A tyrosine sits on a helix of the bacterial ribonuclease P protein component, offering an aromatic ring and a hydroxyl on a surface otherwise crowded with lysines and arginines. That surface was the site for a 67-residue helical minibinder. All the structures and binding effects described here were computed; none was measured.

Target: MKTIQSLKGRNLFKEVYQRGRKIEDTGIRVFILKSSRSKYVKPDNSPDTSNRSKNIRIGIALTKSFGKAYIRNKAKRRIRAIYSELSNELREGFCIIIRIDSDFKNLMHQEEKRIIRSLFERAGLLNGDAHTSIQ

Starting binder: QRERKIREALSLFEDFLAIVYNWLEEEEEEEEKLSGEEKEEETEKILSDMLDMFFDMLRRAFRILNQ

The two are predicted to dock like this:
Amino acid sequence: MKTIQSLKGRNLFKEVYQRGRKIEDTGIRVFILKSSRSKYVKPDNSPDTSNRSKNIRIGIALTKSFGKAYIRNKAKRRIRAIYSELSNELREGFCIIIRIDSDFKNLMHQEEKRIIRSLFERAGLLNGDAHTSIQ
Amino acid sequence: QRERKIREALSLFEDFLAIVYNWLEEEEEEEEKLSGEEKEEETEKILSDMLDMFFDMLRRAFRILNQ
């Protein structure tokens, strides 16, 4: 099972926002930066195992229209659950920001998952095909 | 079309605000560990980073409006 870390730190958030690729759909945007291109993610041979470039890092950013803290925290937990369900399909070595707005607020879990998975696929973040599941 | 370009530029402002707002929420938890002097220095760094992101966003918006 691949471990997904939270995208932490102002410098890394800024870098992914400024230098990352942007893929979007209604109500959602994904900013993607390959970890090997980051100034702040250490090489895989670093003694700090928590900051290695092969780790997957995902941060969540909600627009102001999303609502107050209670609603925002609940949405963040929901999005974390979705990408945890996708963890076995995710490619390693990326720093990702998922930006969502209020259009995303009233969707069913399976529909949110479908949209997020579709964006990850378009961004090249998913592992190959069903062959990995058959192995 | 001018209206489409303006909407696209406004979308960049929404991105900027969303990202800054959410990283500030995370920074509030870390600031509880800082002394007054360290907190002042950290605030200056946050403001500097926010201004850099703001001007980057403006440059992108300018490119869109000049397409």

The tyrosine is the target's Tyr17, and it shares its helical stretch with Arg10, Phe13, Lys14 and Gln18. In the starting model, both binder helices lay against these residues. Helix 1 also reached the target's strands at Arg29, Ala61 and Arg99, and its helical Arg72 and Lys76. Every edit below is in the binder.

## Candidate 1: L12Y/M53Y/D56E

Binder Leu12 grazed the target's Tyr17 and Lys22, Met53 lay against Lys14 and Tyr17, and Asp56 against Gln18. The predicted effect of the edits on affinity was severely detrimental. No reliable complex emerged, so there were no new contacts from which to identify a culprit.

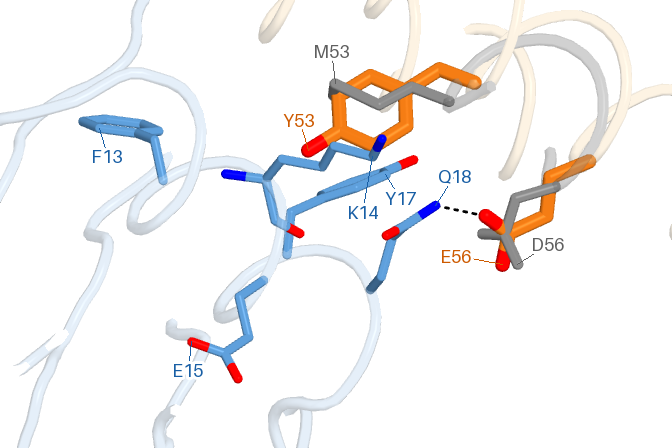
M53Y/D56E near target Lys14, Tyr17 and Gln18, with old side chains in gray, new ones in orange and target residues in blue. Each close-up shows one of several predicted models, with close polar atoms joined by dashes; the discussion ignores those that don't recur across predictions.

## Candidate 2: I19V/R60K

Binder Ile19 rested on the target's Phe13 and Tyr17, while Arg60 leaned on Gln18 and hydrogen-bonded to its backbone. Compared with the best design so far, still the starting one, the edits produced roughly equivalent predicted binding and were not kept. Valine still reached both rings and lysine retained the hydrogen bond, which probably explains the tolerance.

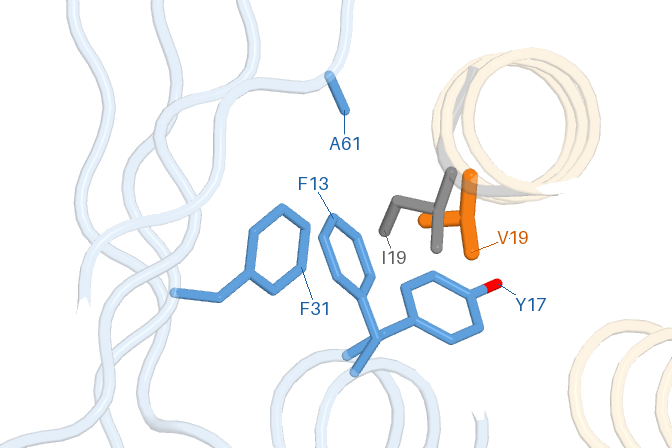
I19V beside target Phe13, Tyr17, Phe31 and Ala61.

## Candidate 3: L12I/K45W

Both binder residues were peripheral, Leu12 brushing the target's Tyr17 and Lys22, and Lys45 brushing Arg10. The variant lost a great deal of predicted affinity and could not be placed with confidence. Such faint original contacts do not explain so large a loss.

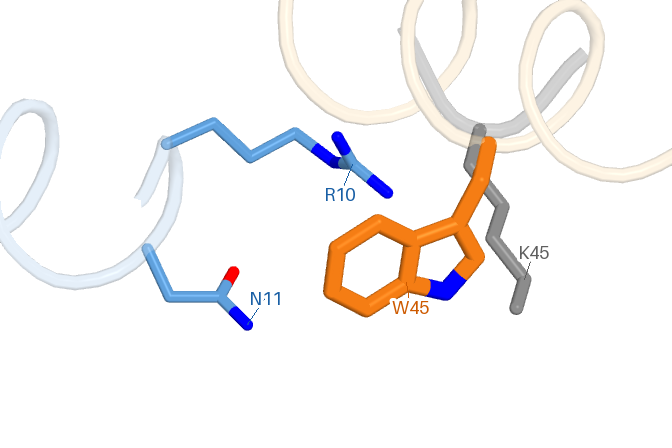
K45W near target Arg10 and Asn11.

## Candidate 4: D15E/M53F

Binder Asp15 formed salt bridges with the target's Lys22, Arg29 and Arg99 and lay against Phe31; Met53 covered Lys14 and Tyr17. Modelled binding after these edits was weaker. Glu15 kept the arginines and gained a hydrogen bond to Tyr17, but left Lys22 and Phe31. Phe53 retained the methionine's partners, while binder Asp49 and Asp52 lost their salt bridges to Lys14. Either disturbance could have been responsible.

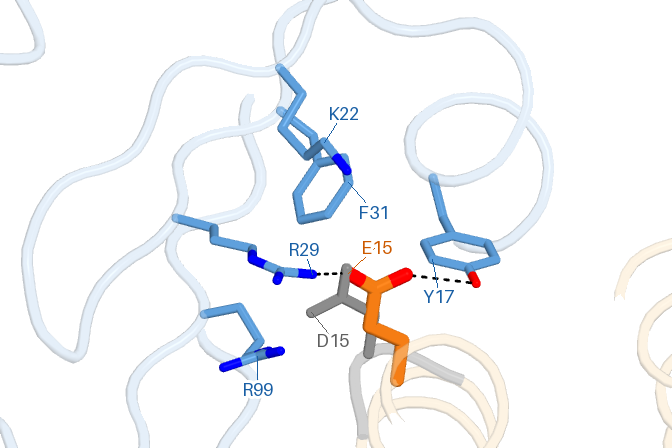
D15E among target Tyr17, Lys22, Arg29, Phe31 and Arg99.

## Candidate 5: F16V/E25V/E26L/D56N

Binder Glu25 paired with the target's Arg72 and Lys76, and Asp56 touched Gln18. Phe16 only skimmed Tyr17, as Glu26 did Leu7, Lys8 and Phe13. The predicted consequence for complex formation was a loss. Val16 settled against Tyr17 and Asn56 stayed on Gln18, but Val25 gave up the salt bridges and Leu26 found no lasting partner. Hydrogen bonds from binder Asp52 and Arg60 to Gln18 also went. Stripping acids from beside so basic a surface was a plausible cause.

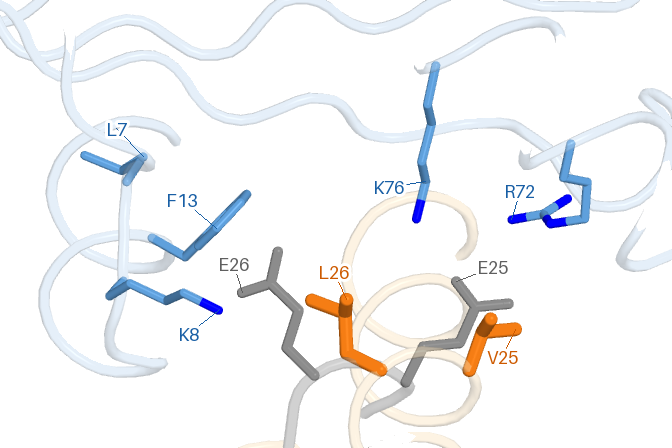
E25V/E26L with target Leu7, Lys8, Phe13, Arg72 and Lys76.

## Candidate 6: F16M/E25D/I46Q/D52G

In the binder, Phe16 grazed the target's Tyr17, Glu25 bridged Arg72 and Lys76, Ile46 lay along Arg10, and Asp52 held Lys14 and Gln18. Modelled with the target, this variant appeared to be a far weaker binder, with no dependable arrangement. Aspartate may have been too short at 25, or glycine may have loosened helix 2; the effects could not be separated.

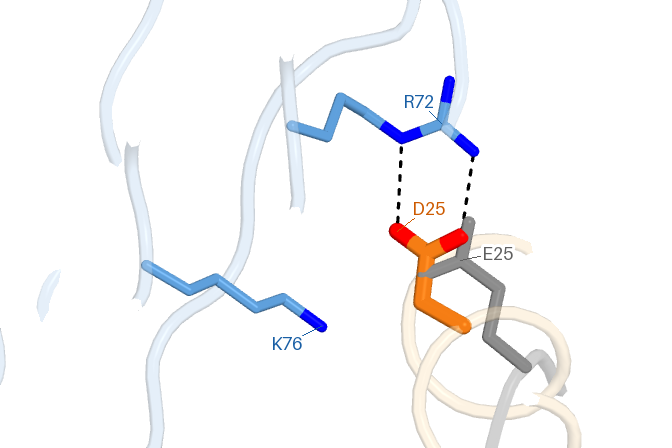
E25D facing target Arg72 and Lys76.

## Candidate 7: E26Y/D52N/D56L

Binder Glu26 lightly met the target's Leu7, Lys8 and Phe13. Asp52 made a salt bridge to Lys14 and a hydrogen bond to Gln18, which Asp56 also touched. The expected effect on affinity was detrimental. Tyr26 lay against Lys8 and Leu56 against Gln18, but Asn52 held nothing consistently. The added nonpolar contact apparently did not repay the lost negative charge.

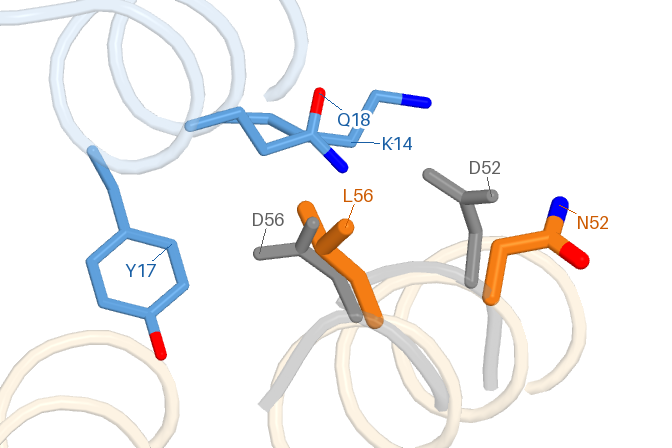
D52N/D56L beside target Lys14, Tyr17 and Gln18.

## Candidate 8: Y21D/K45Y

Binder Tyr21 lay against the target's Arg72, and Lys45 just reached Arg10. Relative to the best design so far, the edits gave looser predicted binding. Asp21 only skirted Leu62, Lys64 and Arg72, forming no salt bridge, and Tyr45 remained marginal. An acid probably helps little here unless it can reach a partner.

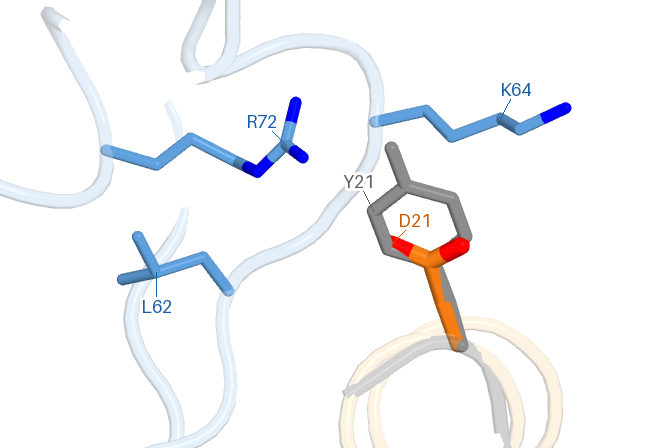
Y21D near target Leu62, Lys64 and Arg72.

## Candidate 9: Y21M/N22V

Binder Tyr21 rested on the target's Arg72, while Asn22 touched Ala61 and hydrogen-bonded to Lys76. The variant roughly kept its predicted affinity and was not carried forward. Met21 shifted to Lys64, and Val22 fitted against Phe13 and Ala61. That hydrophobic contact may have offset the missing hydrogen bond.

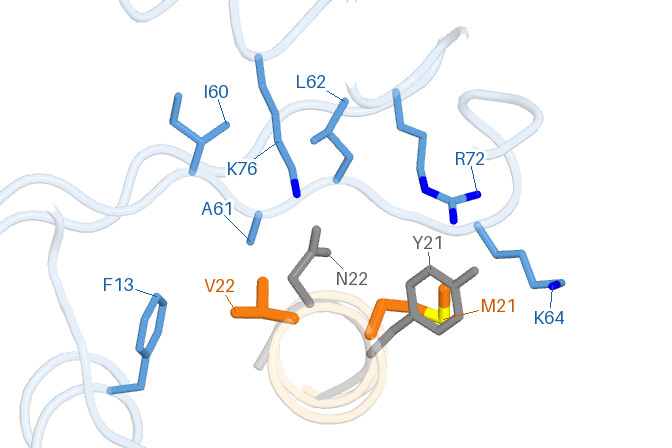
Y21M/N22V with target Phe13, Ala61, Lys64, Arg72 and Lys76.

## Candidate 10: A18E/E42D/D52T/M53I

Binder Ala18 sat against the target's Thr63 and Arg99, and Glu42 paired with Arg10. Asp52 engaged Lys14 and Gln18, and Met53 covered Lys14 and Tyr17. Computed binding after the edits was much weaker, and no convincing complex formed. Glutamate may not fit the alanine's space, although two β-branched residues could also have unsettled helix 2.

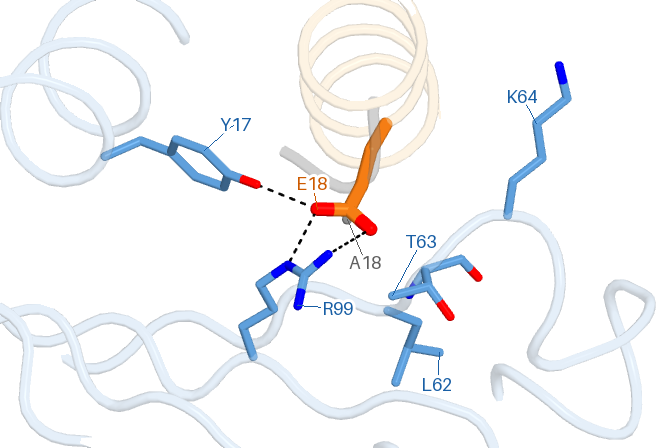
A18E among target Tyr17, Leu62, Thr63, Lys64 and Arg99.

## Candidate 11: D15E/Y21W

Binder Asp15 occupied the target's cluster of Lys22, Arg29 and Arg99, and Tyr21 met Arg72. For complex formation, the prediction was a heavy loss, leaving the binder's position uncertain. Both edits preserved chemical character while adding size, so crowding was a possible cause.

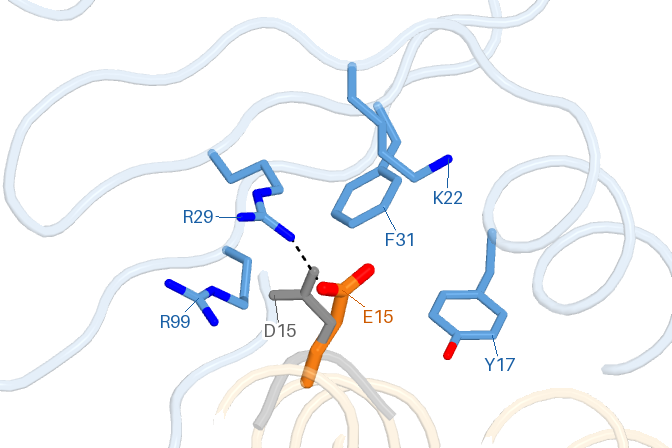
D15E with target Lys22, Arg29, Arg99 and the neighbouring Tyr17 and Phe31.

## Candidate 12: D15E/E25R/I46T/M57E

Binder Asp15 and Glu25 made salt bridges, the first to the target's Lys22, Arg29 and Arg99, the second to Arg72 and Lys76. Ile46 flanked Arg10, and Met57 brushed Tyr17. In the model this variant seemed a much poorer binder and had no trustworthy placement. Arginine at 25 would face positive charges, making repulsion a reasonable suspect, though D15E had now appeared in three losing candidates.

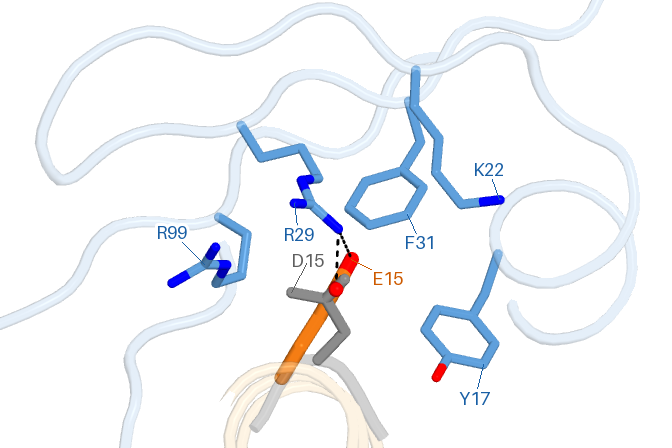
D15E in the vicinity of target Tyr17, Lys22, Arg29 and Arg99.

## Candidate 13: E25Y/M53W

Binder Glu25 paired with the target's Arg72 and Lys76, and Met53 lay across Lys14 and Tyr17. The computed effect on affinity was strongly detrimental, with no well-defined complex. Tyrosine cannot replace the salt bridges, and tryptophan may have been too bulky against the target helix.

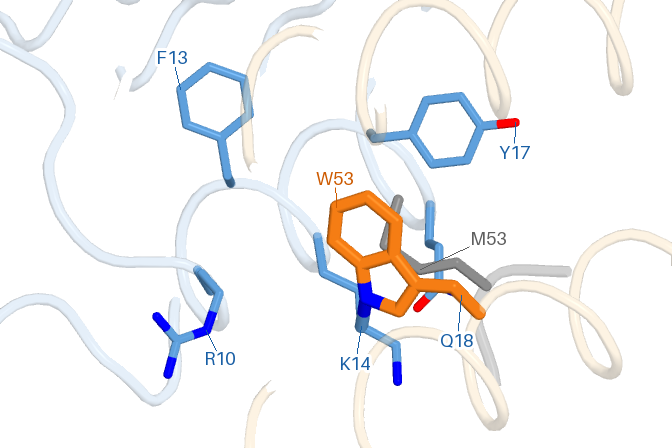
M53W beside target Arg10, Phe13, Lys14, Tyr17 and Gln18.

## Candidate 14: E42A/D56E

Binder Glu42 formed a salt bridge with the target's Arg10, and Asp56 touched Gln18. Against the best design so far, the pair produced looser modelled binding. Ala42 hardly reached Arg10, while Glu56 stayed on Gln18 without gaining a salt bridge. Elsewhere, binder Glu14 found Arg99 and Leu12 made a backbone hydrogen bond with Tyr17, but Asp15 released Lys22 and Asp52 lost its bond to Gln18. The losses presumably outweighed the gains.

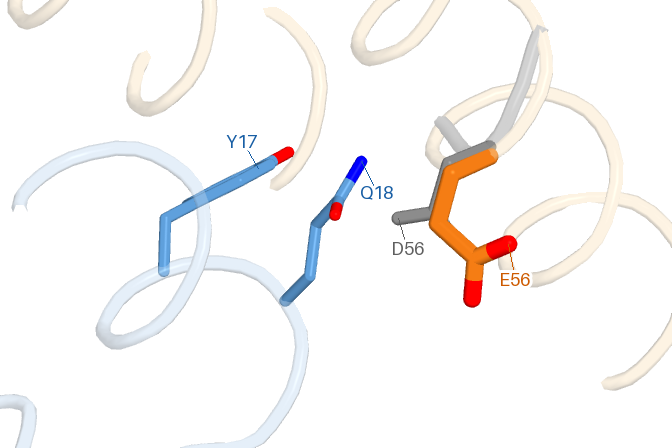
D56E next to target Tyr17 and Gln18.

## Candidate 15: L17Y/I46L/M57Q

Binder Leu17 had no persistent contact, Ile46 lay along the target's Arg10, and Met57 grazed the target's Tyr17. The variant gained predicted affinity and became the best design so far.

Gln57 lay against the target tyrosine and hydrogen-bonded to it. Leu46 stayed on Arg10, and the binder's own new Tyr17 had no steady partner. Binder Asp15 now also bonded to the target tyrosine, Asn22 to the Ile60 backbone, and Asp56 paired with Lys14. In exchange, Asp15 left Lys22 and Phe31, and Ser11 lost a hydrogen bond to Arg29. Better polar pairing around the target tyrosine was an attractive explanation, although no edit was tested alone.

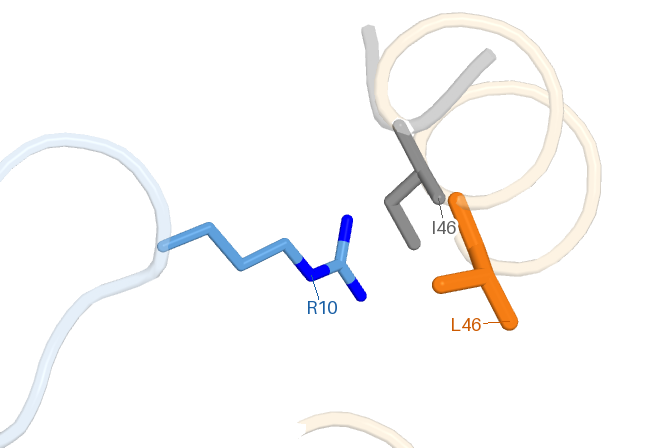
I46L alongside target Arg10.

## Candidate 16: N22D/E27F

In the updated binder, Asn22 touched the target's Phe13 and bonded to the Ile60 backbone, while Glu27 paired with Arg10. Predicted binding after the edits was far weaker. Asp22 gained a salt bridge to Lys76 but abandoned the asparagine's contacts, and Phe27 engaged nothing steadily. Losing the Arg10 pairing may have been costly, as may placing a charge near Phe13.

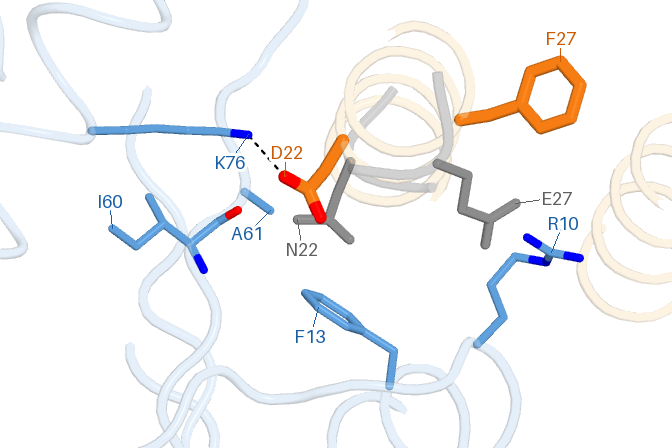
N22D/E27F with target Arg10, Phe13, Ile60, Ala61 and Lys76.

## Candidate 17: N22I/E27F/D56E/Q57L

Binder Asn22 met the target's Phe13 and Ile60, Glu27 bridged to Arg10, Asp56 held Lys14 and Gln18, and Gln57 bonded to Tyr17. The modelled consequence for the complex was a large loss. Ile22 nestled against Ile60 and Ala61, but Phe27 again had no partner and Glu56 merely leaned on Gln18. Leu57 scarcely reached the target tyrosine, which also lost its hydrogen bond from binder Asp15. E27F was common to this candidate and the previous one, suggesting, without proving, that the acid mattered.

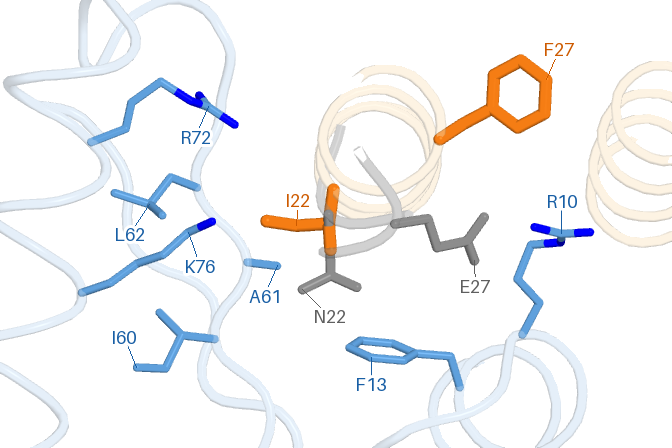
N22I/E27F with target Arg10, Phe13, Ile60, Ala61 and Leu62.

## Candidate 18: M53F/D56E

Binder Met53 covered the target's Lys14 and Tyr17, and Asp56 had a salt bridge to Lys14 and a hydrogen bond to Gln18. Modelled in the complex, the variant appeared to be a stronger binder, and it became the best design so far. Phe53 kept the same partners, and Glu56 preserved both polar links while also lying along Lys14. Together they probably covered that lysine's aliphatic stem better. Each edit had appeared in losing candidates, so any benefit seemed to depend on the surrounding residues.

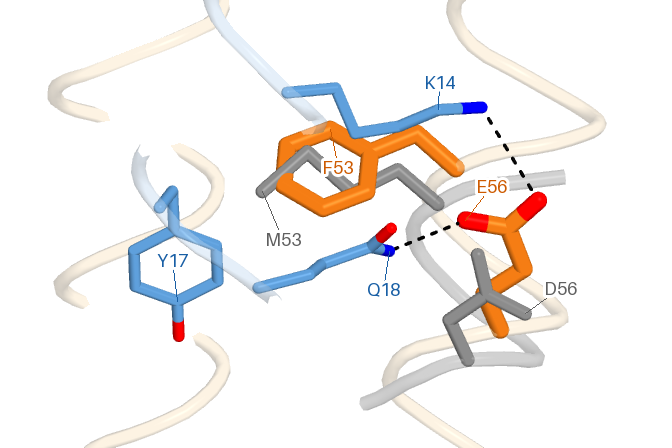
M53F/D56E against target Lys14, Tyr17 and Gln18.

## Candidate 19: Y21M/N22V/E42A/R60K

At this stage binder Tyr21 rested on the target's Arg72, Asn22 on Phe13 and Arg60 on Tyr17, while Glu42 only brushed Arg10. The predicted effect on affinity was beneficial, and the edits were kept.

Val22 contacted both Phe13 and Ala61. Met21 and Lys60 made only glancing contacts, Ala42 had no stable one, and binder Glu26 lost salt bridges to Lys76 and Arg80. Y21M/N22V had made little difference earlier, but here Asn22 and Glu42 were no longer making polar links, so replacing them may have cost less. The contacts explained the gain only in part.

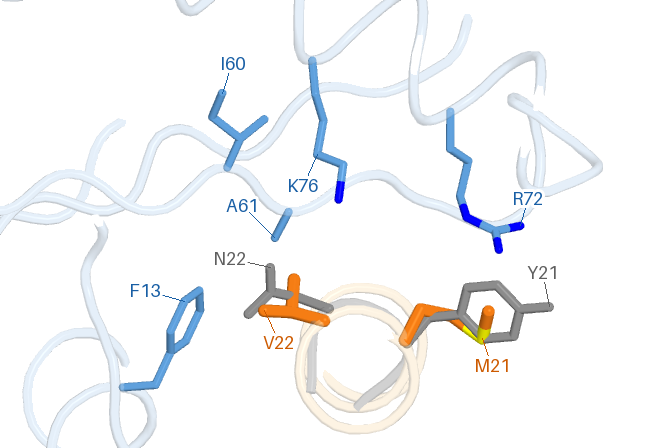
Y21M/N22V near target Phe13, Ile60, Ala61, Arg72 and Lys76.

## The resulting design

Candidate 19 was the best overall, carrying L17Y/Y21M/N22V/E42A/I46L/M53F/D56E/M57Q/R60K. Its interface was modelled with confidence and its predicted binding was far better than at the start. In this model, the binder's Tyr17 lay against the target's Thr63 and Lys64.

Final binder: QRERKIREALSLFEDFYAIVMVWLEEEEEEEEKLSGEEKEEATEKLLSDMLDFFFEQLRKAFRILNQ

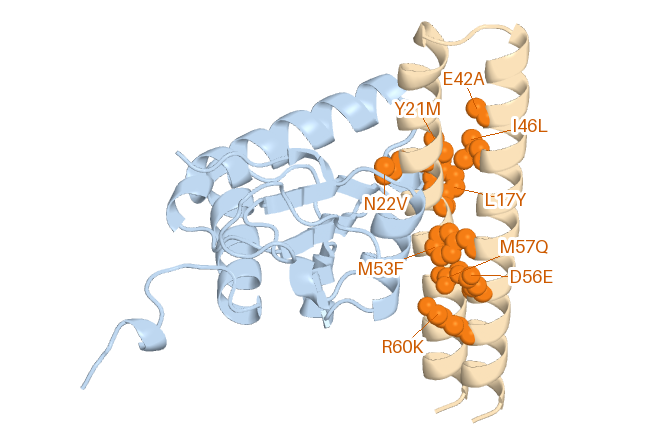
The whole final complex, with the target in pale blue, the binder in pale orange and side chains that differ from the start as orange spheres.

## What this target wants

The predictions favor a compact nonpolar centre bordered by acids that reach the target's basic side chains. In the centre, binder Ile19 and Val22 met the target's Phe13, Ala18 fitted against Ala61, Leu62 and Thr63, and Phe53 covered Lys14 and Tyr17. Trp23 and Leu46 lay along Arg10. The target's Tyr17 seemed to suit polar partners as well, namely binder Asp15 and Gln57.

Around the edge, the favored binder acids were Asp15 for the target's Arg29 and Arg99, Glu14 for Arg99, Glu25 for Lys76, Glu27 and Asp49 for Arg10, and Glu56 for Lys14 and Gln18. Positions 21, 42 and 60 ended up making little contact and looked more forgiving.

The predictions argue against lengthening binder Asp15, replacing Glu25, Glu27 or Asp52, enlarging Ala18, or putting tyrosine, tryptophan or isoleucine at 53. Each of these edits came with others, so the cautions apply most firmly to the combinations tried.